# Fitting a nanobody to a HicB-like antitoxin

This site asks a binder to cover exposed hydrophobic side chains while satisfying the charges and backbone groups scattered among them. It spans strands, loops and a helix of a HicB-like antitoxin domain-containing protein from Lentilactobacillus.

Target sequence: MVKENARKLTYPIILHHEEIGYSVEIPDIDGAWTRGITKEEALNKAKNIIGTALIDQSKCPKPTPLKDIILSSNNGDAKTTVTVDMDYYQQLMSGKATRRKNA

Starting nanobody: EVQLVESGGGLVQPGGSLRLSCAASGFTFDRYAMSWVRQAPGKGLEWVADIQGYIDDTYYVDSVKGRFTISRDNAKKSLYLQMNSLRAEDTAVYYCARFTLSYRRRGPRYHRGQGTLVTVSS

Co-folded model of the target and the binder:
């Protein structure tokens, strides 16, 4: 029974603007960041990191509430949430699915 | 203390190959995304390739796709860049980098080593 691990998991992320594209911070996943040329690419990669880091966890880290993340208004960072479909990610890890381009 | 030490640079002819290595210490290597960046003479810093710590995902700047391969060995705490079909424009100092972000600290932070020089010349 996996009722404590919802099939969909939602975590906050921070998008950091770069000269070209974005860097993505995932505060609740140790050591995790990624980059993307587009916002969509960056978000999709963040979902993949969350899915991989958590697919085998019996207990997932508690998401930091988005409201508790305070960003400086002067650095251009943005915050949002991403939702990871753990069924899709399980299938992706098994080689049964192709990565989605849009979430 | 985070330490990154690059090696493997040298002089090669166009079309040649080199393999760069980076020895990492002072952090949980396998959890961190790692990068190669380079700086050509008189130019700014250019990101070359990334490899994730959690997923088998890599990113390359378009100019090196199909020629360069980033890889890592988590047991040896080592990062690699295999460079094939080298061109004069690949001449640069290459740096191994661990790039970290924290919204609580203003701006990005990263560690890189002292670099290793790659010269591609006839």
């Amino acid at each position: 029974m996996v009722k404590e691990n919802a099939r969909k998991l939602t975590y906050p992320i921070i998008l950091h603007h770069e000269e070209i594209g974005y860097s993505v911070e995932i505060p609740d996943i140790d050591g995790a960041w990624t980059r993307g040329i587009t916002k969509e690419e960056a978000l999709n990669k963040a979902k993949n990191i969350i899915g991989t880091a958590l697919i085998d966890q019996s207990k997932c880290p508690k998401p930091t509430p988005l409201k508790d993340i305070i960003l400086s208004s002067n650095n251009g960072d943005a915050k949002t949430t991403v939702t990871v479909d753990m069924d899709y990610y399980q299938q992706l890890m098994s080689g049964k699915a192709t990565r989605r381009k849009n979430a | 203390e985070v330490q990154l030490v690059e090696s493997g640079g040298g002089l090669v002819q166009p079309g040649g190959s080199l393999r760069l290595s980076c020895a990492a210490s002072g952090f949980t290597f396998d959890r961190y995304a790692m990068s190669w960046v380079r700086q050509a003479p008189g130019k700014g810093l250019e990101w070359v390739a990334d490899i994730q710590g959690y997923i088998d995902d890599t990113y390359y700047v378009d100019s090196v796709k199909g020629r360069f391969t980033i890889s890592r060995d988590n047991a040896k705490k080592s990062l690699y860049l295999q460079m094939n079909s080298l061109r004069a424009e690949d001449t640069a100092v290459y740096y191994c980098a661990r790039f970290t972000l924290s919204y609580r600290r203003r701006g990005p932070r990263y560690h890189r080593g002292q670099g290793t020089l790659v010269t591609v010349s006839s």

All structures and outcomes here are a model's predictions, plausible but never measured. Numbering is sequential along each chain, not an antibody scheme. "The parent" means the best design so far, and all substitutions are in the binder.

## 1. Gly53Ala/Leu101Arg

Gly53 has no steady contact, while Leu101 rests against target His16, Glu25 and Trp33. The variant is predicted to engage the target about as strongly as the starting design, which stays the parent. Arg101 bonds to target His16 and Glu18, but binder Tyr54 loses a hydrogen bond, possibly cancelling the gain.

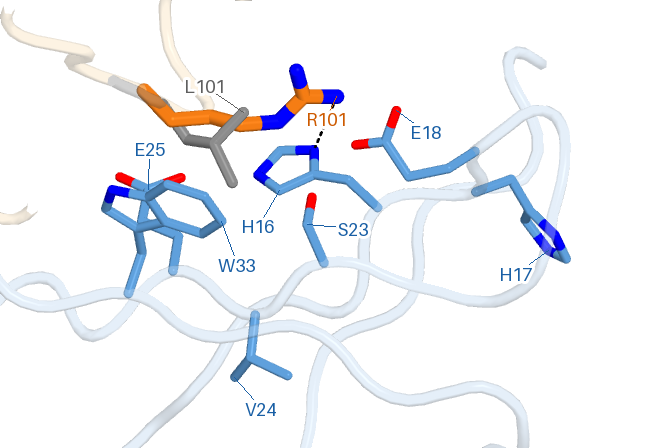
Leu101Arg near target His16, Glu18 and Trp33, with the old side chain gray, the new orange and the target blue. Throughout, dashed lines are the polar contacts of just the one model drawn; the text follows the consensus of the predictions, so the two can differ.

## 2. Ile55Thr/Phe99Leu

Ile55 touches target Asn48, Ile49 and Thr52; Phe99 meets target Trp33 through packing and a backbone hydrogen bond. Here the pair keeps predicted binding steady and is dropped. Both replacements preserve the packing, which may explain the tie, though the bond disappears.

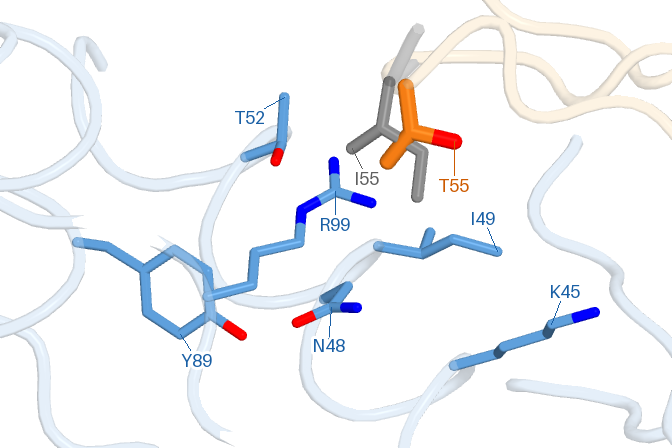
Ile55Thr beside target Asn48, Ile49 and Thr52.

## 3. Gly53Ala/Phe99Ser

Gly53 makes no lasting contact, and Phe99 lies against target Trp33. The modelled complex binds more tightly than the parent, so both substitutions carry forward. Binder Ala53 grazes target Ile49, and Ser99 keeps the backbone bond to target Trp33. The phenyl ring seems dispensable, but neither change is tested alone.

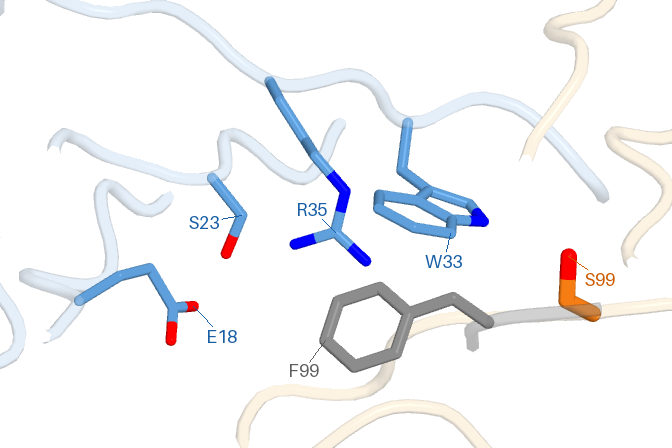
Phe99Ser near target Trp33 and Arg35.

## 4. Leu101Arg/Pro108Ile

Leu101 contacts target Glu25 and Trp33, and Pro108 also touches that tryptophan. This variant is predicted to engage more strongly and becomes the parent. Both new residues still meet the indole, while Arg101 hydrogen-bonds to target His16 and forms a salt bridge with target Glu18. Charge pairing plausibly helps, though Ile108 may share the credit.

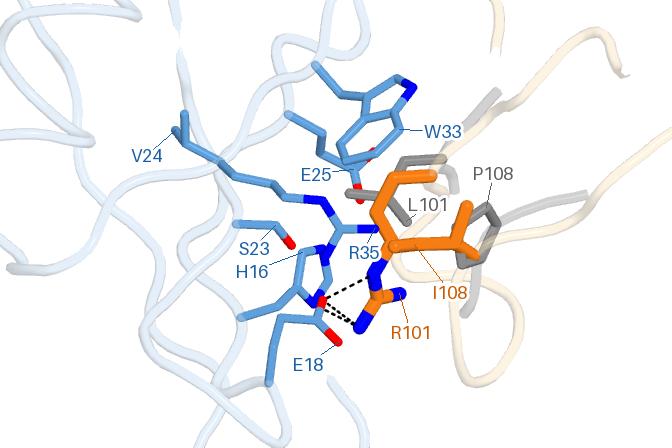
Leu101Arg/Pro108Ile around target His16, Glu18 and Trp33.

## 5. Tyr54Ile/Ser99Tyr

Tyr54 spans a target loop (Ile29, Asp30, Ala32) and helix (Ile49, Ala53), bonding to Asp30's backbone. Ser99's backbone bonds to target Trp33. Here the substitutions sharply lower predicted binding. Both bonds vanish and Ile54 misses most of the loop; bulky Tyr99 may also push binder Ile108 off the tryptophan.

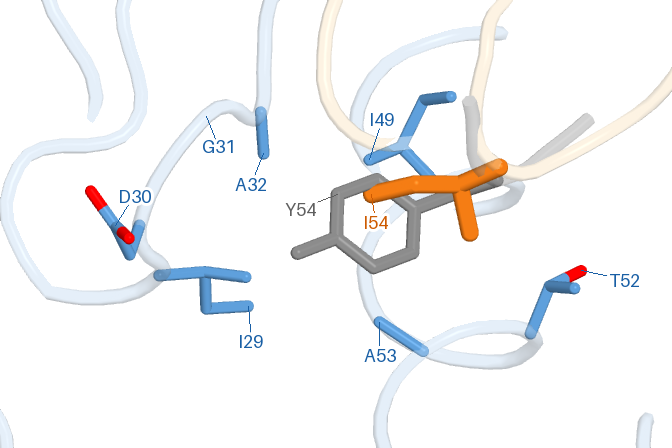
Tyr54Ile among target Asp30, Ala32 and Ile49.

## 6. Arg31Lys/Gln52Arg

Arg31 forms a salt bridge with target Asp30, and Gln52 brushes target Trp33 and Thr34. The modelled complex binds far less tightly than the parent. Lys31 loses the bridge, and Arg52, despite new hydrogen bonds, sits close to target Arg35. Lost attraction and added repulsion could both contribute.

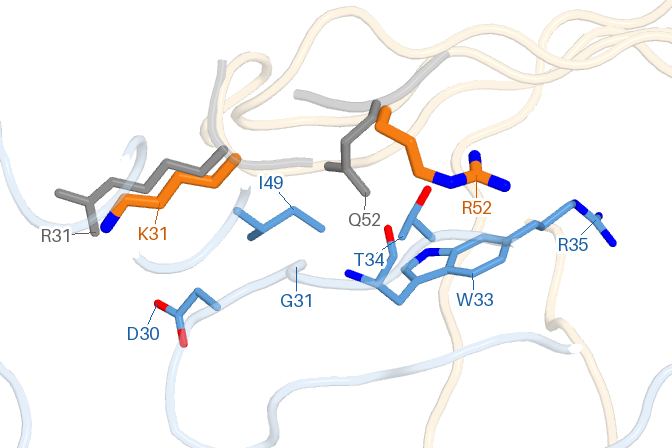
Arg31Lys/Gln52Arg with target Asp30, Thr34 and Arg35.

## 7. Gln52Tyr/Arg101Asn

Gln52 skims target Trp33 and Thr34, while Arg101 holds target His16, Glu18 and Trp33. The variant is expected to engage about as strongly as the parent, which stays. Tyr52 lies along target Trp33 to Arg35, and Asn101 bonds to target Ser23, perhaps offsetting the lost salt bridge.

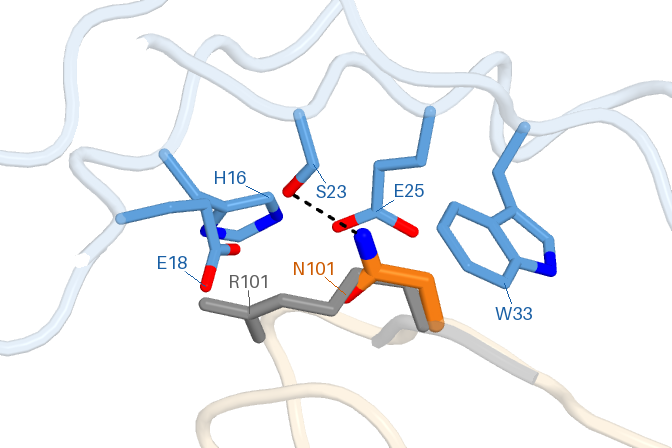
Arg101Asn near target Glu18, Ser23 and Trp33.

## 8. Tyr32Ser/Ile108Leu

Tyr32 covers target Gly31, and Ile108 touches target Trp33. Here computed binding holds steady, and the parent is retained. Leu108 keeps its contact while Ser32 makes none, suggesting that the ring contributes little.

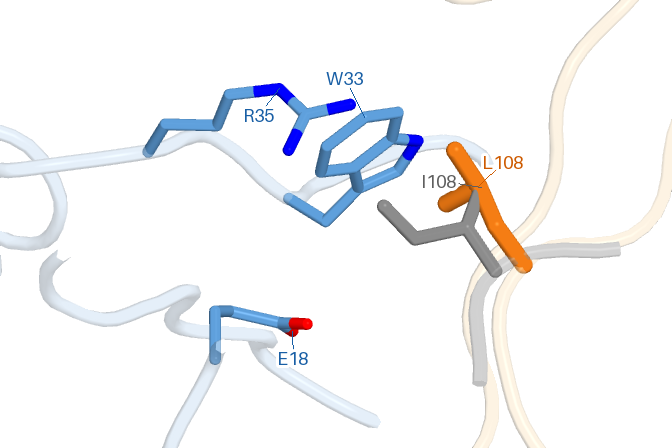
Ile108Leu beside target Trp33 and Arg35.

## 9. Tyr54Met/Ile108Leu

Tyr54 links the target's loop and helix, while Ile108 leans on target Trp33. The complex is predicted to bind less tightly than the parent. Met54 holds the helix but loses target Ile29 and Asp30. Since Leu108 is tolerated in design 8, methionine is the likelier cause.

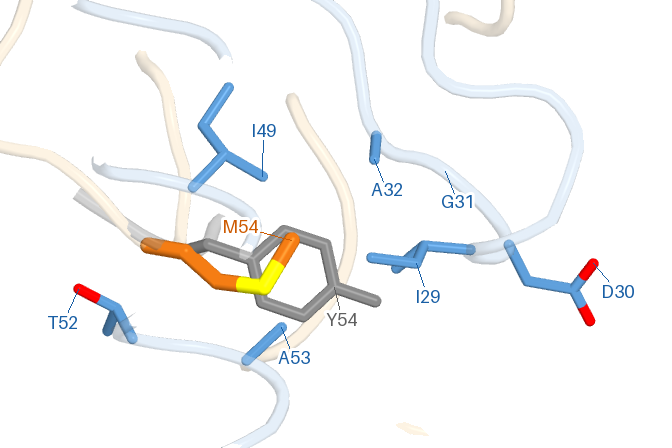
Tyr54Met among target Ile29, Asp30 and Thr52.

## 10. Ala33His/Arg101His

Both original residues touch target Trp33, and Arg101 also reaches target His16 and Glu18. The variant is predicted to engage far less strongly than the parent. Each histidine makes a new hydrogen bond, but the salt bridges to target Glu18 and Asp30 are gone. The larger His33 may unsettle its neighbours.

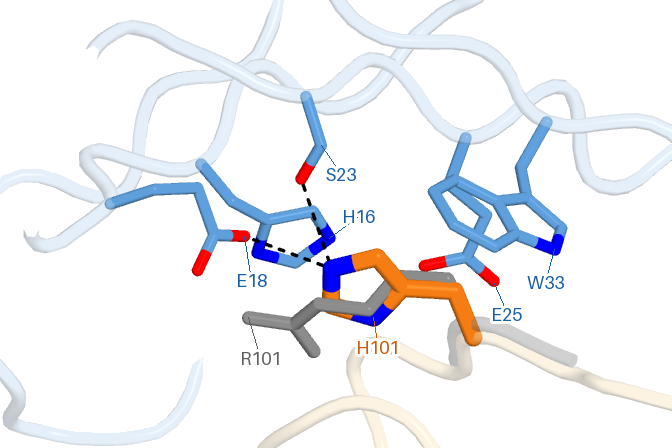
Arg101His near target His16, Glu18 and Ser23.

## 11. Arg101His/Tyr103Val

Arg101 pairs with target Glu18, and Tyr103 covers target Ile14, Glu25, Pro27, Ile69 and Leu71. Here the changes greatly lower modelled binding. His101 gives up the salt bridge, and Val103 keeps a backbone bond but packs only against target Ile14. Valine is probably too short for this largely hydrophobic patch.

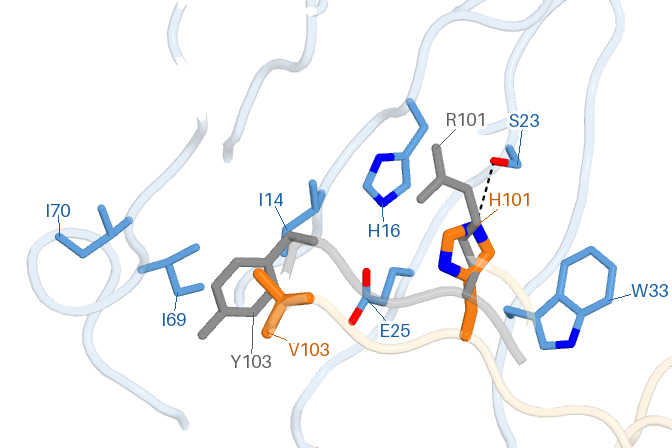
Arg101His/Tyr103Val with target Ile14, His16 and Glu25.

## 12. Ala33Gln/Arg101Thr

Ala33 sits against target Trp33, and Arg101 bonds to target His16 and Glu18. The computed complex binds much less tightly than the parent. Both replacements touch the tryptophan, but arginine's bonds are lost, as are those from binder Arg31 and Tyr54 to target Asp30. A long side chain at 33 may again disturb nearby contacts.

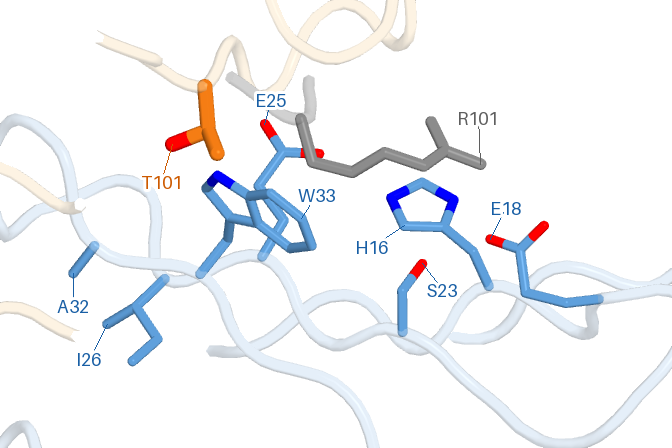
Arg101Thr near target Glu18, Glu25 and Trp33.

## 13. Gln52Thr/Tyr59Trp

Gln52 only just reaches target Trp33 and Thr34, and Tyr59 rests on target Arg35. This variant is predicted to engage more strongly and becomes the parent. Binder Thr52 settles against target Thr34, while Trp59 extends across target Arg35, Gly36 and Ile37. Fuller coverage of this strand, from either residue, is the likely reason.

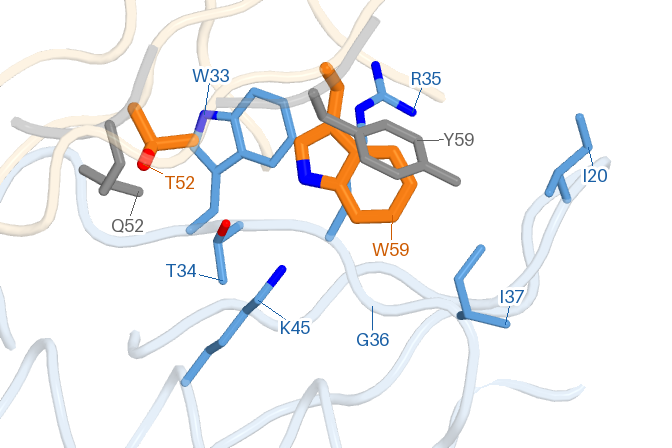
Gln52Thr/Tyr59Trp along target Thr34, Arg35, Gly36 and Ile37.

## 14. Tyr32Phe/Ser99Gly

Tyr32 touches target Gly31, and Ser99's backbone bonds to target Trp33. Here the pair lowers predicted binding. Both contacts survive, so they do not explain the drop. Glycine's flexibility, or binder Arg31 losing its salt bridge, might contribute.

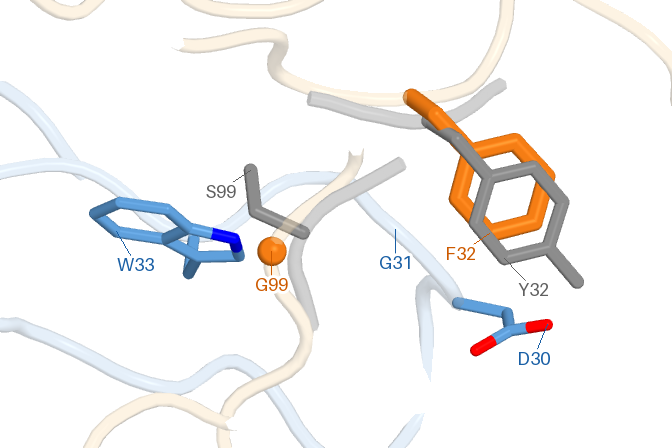
Tyr32Phe/Ser99Gly with target Asp30, Gly31 and Trp33.

## 15. Ala33Val/Asp57Lys

Ala33 contacts target Trp33; Asp57 bonds to target Thr34 and pairs with target Lys45. The modelled complex binds about as tightly as the parent, which stays. Val33 keeps its contact, while Lys57 now faces a like charge. New contacts from binder Trp59 to target Thr34 and Glu41 may compensate.

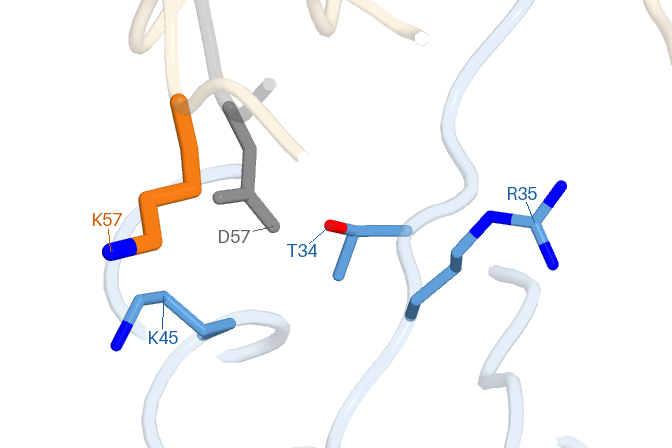
Asp57Lys near target Thr34 and Lys45.

## 16. Arg101Ile/Ile108Met

Arg101 bonds to target His16, Glu18 and Ser23, and Ile108 touches target Trp33. The variant is expected to engage about as strongly as the parent and is not kept. Ile101 lies against target His16, Glu25 and Trp33, and Met108 stays on the indole. Nonpolar packing can apparently stand in for arginine's bonds here.

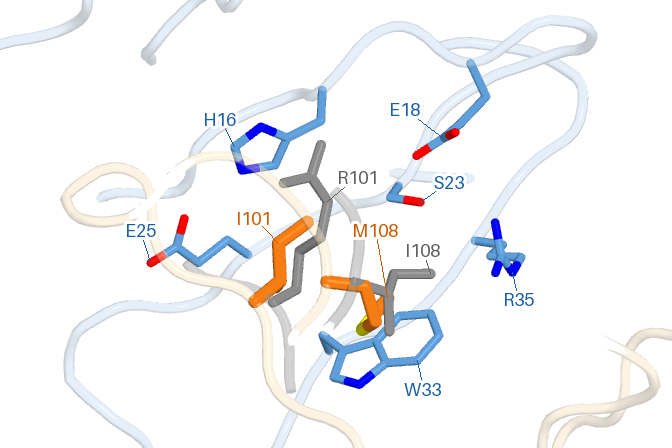
Arg101Ile/Ile108Met around target His16, Glu25 and Trp33.

## 17. Ser102His/Tyr103Asn

Ser102 grazes target His16 and Glu25, while Tyr103 covers target Ile14, Glu25, Pro27 and Ile69 to Leu71. Here the substitutions lower computed binding. His102 remains marginal, and Asn103 adds hydrogen bonds but packs only against target Ile14. Those bonds probably cannot repay the lost hydrophobic contact.

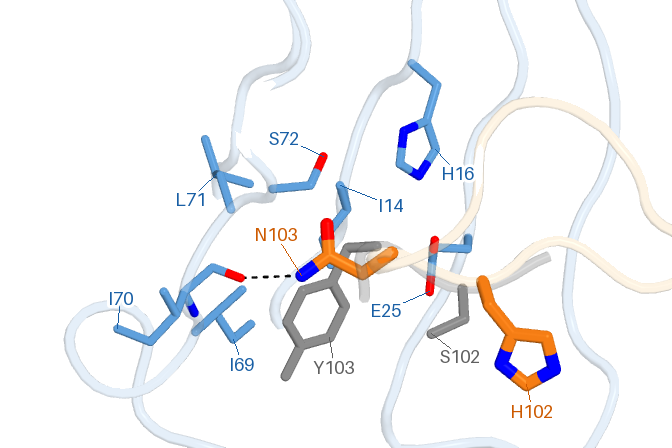
Ser102His/Tyr103Asn near target Ile14, Glu25, Ile70 and Ser72.

## 18. Tyr54Phe/Arg101Phe

Tyr54 bonds to target Asp30's backbone, and Arg101 to target His16, Glu18 and Ser23. The complex is predicted to bind less tightly than the parent. Both phenyl rings pack, but those bonds disappear and Phe54 loses target Ile29 and Asp30. The missing hydroxyl may matter, although position 101 could also be responsible.

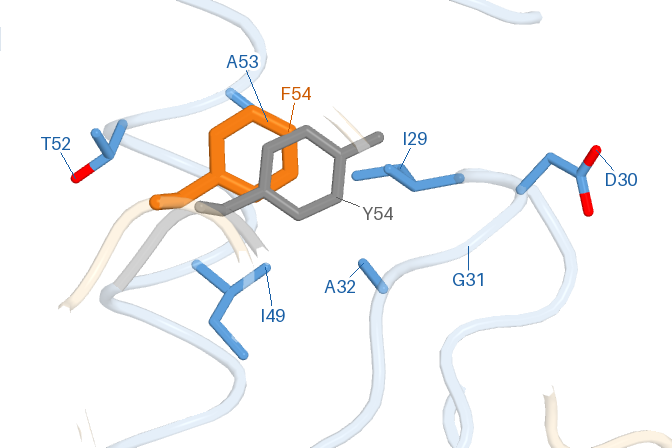
Tyr54Phe among target Ile29, Asp30 and Ile49.

## What this target wants

The overall best is design 13, carrying Gln52Thr/Gly53Ala/Tyr59Trp/Phe99Ser/Leu101Arg/Pro108Ile, with predicted binding far stronger than the starting nanobody's.

Final sequence: EVQLVESGGGLVQPGGSLRLSCAASGFTFDRYAMSWVRQAPGKGLEWVADITAYIDDTWYVDSVKGRFTISRDNAKKSLYLQMNSLRAEDTAVYYCARSTRSYRRRGIRYHRGQGTLVTVSS

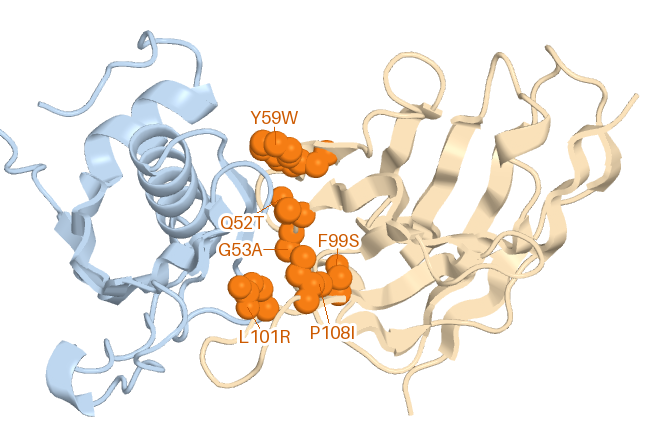
The final complex, with the target pale blue, the binder pale orange and the substituted side chains as orange spheres.

The predictions favor tyrosine at binder position 54, linking the target's loop and helix, and at 103, covering the hydrophobic patch around target Ile14. Every design replacing either fares worse, though always alongside a second substitution.

Along the target strand from Trp33 to Gly36, they favor binder Thr52 with Trp59, serine at 99, and a nonpolar side chain at 108. Arginine at 101 suits target His16 and Glu18, although designs with asparagine or isoleucine there tie with their parents.

With the same caution about paired changes, the predictions argue against histidine or glutamine at binder 33, glycine or tyrosine at 99, histidine, threonine or phenylalanine at 101, and arginine at 52 beside target Arg35. They also favor keeping broad aromatic contact at 103 over trading it for extra hydrogen bonds.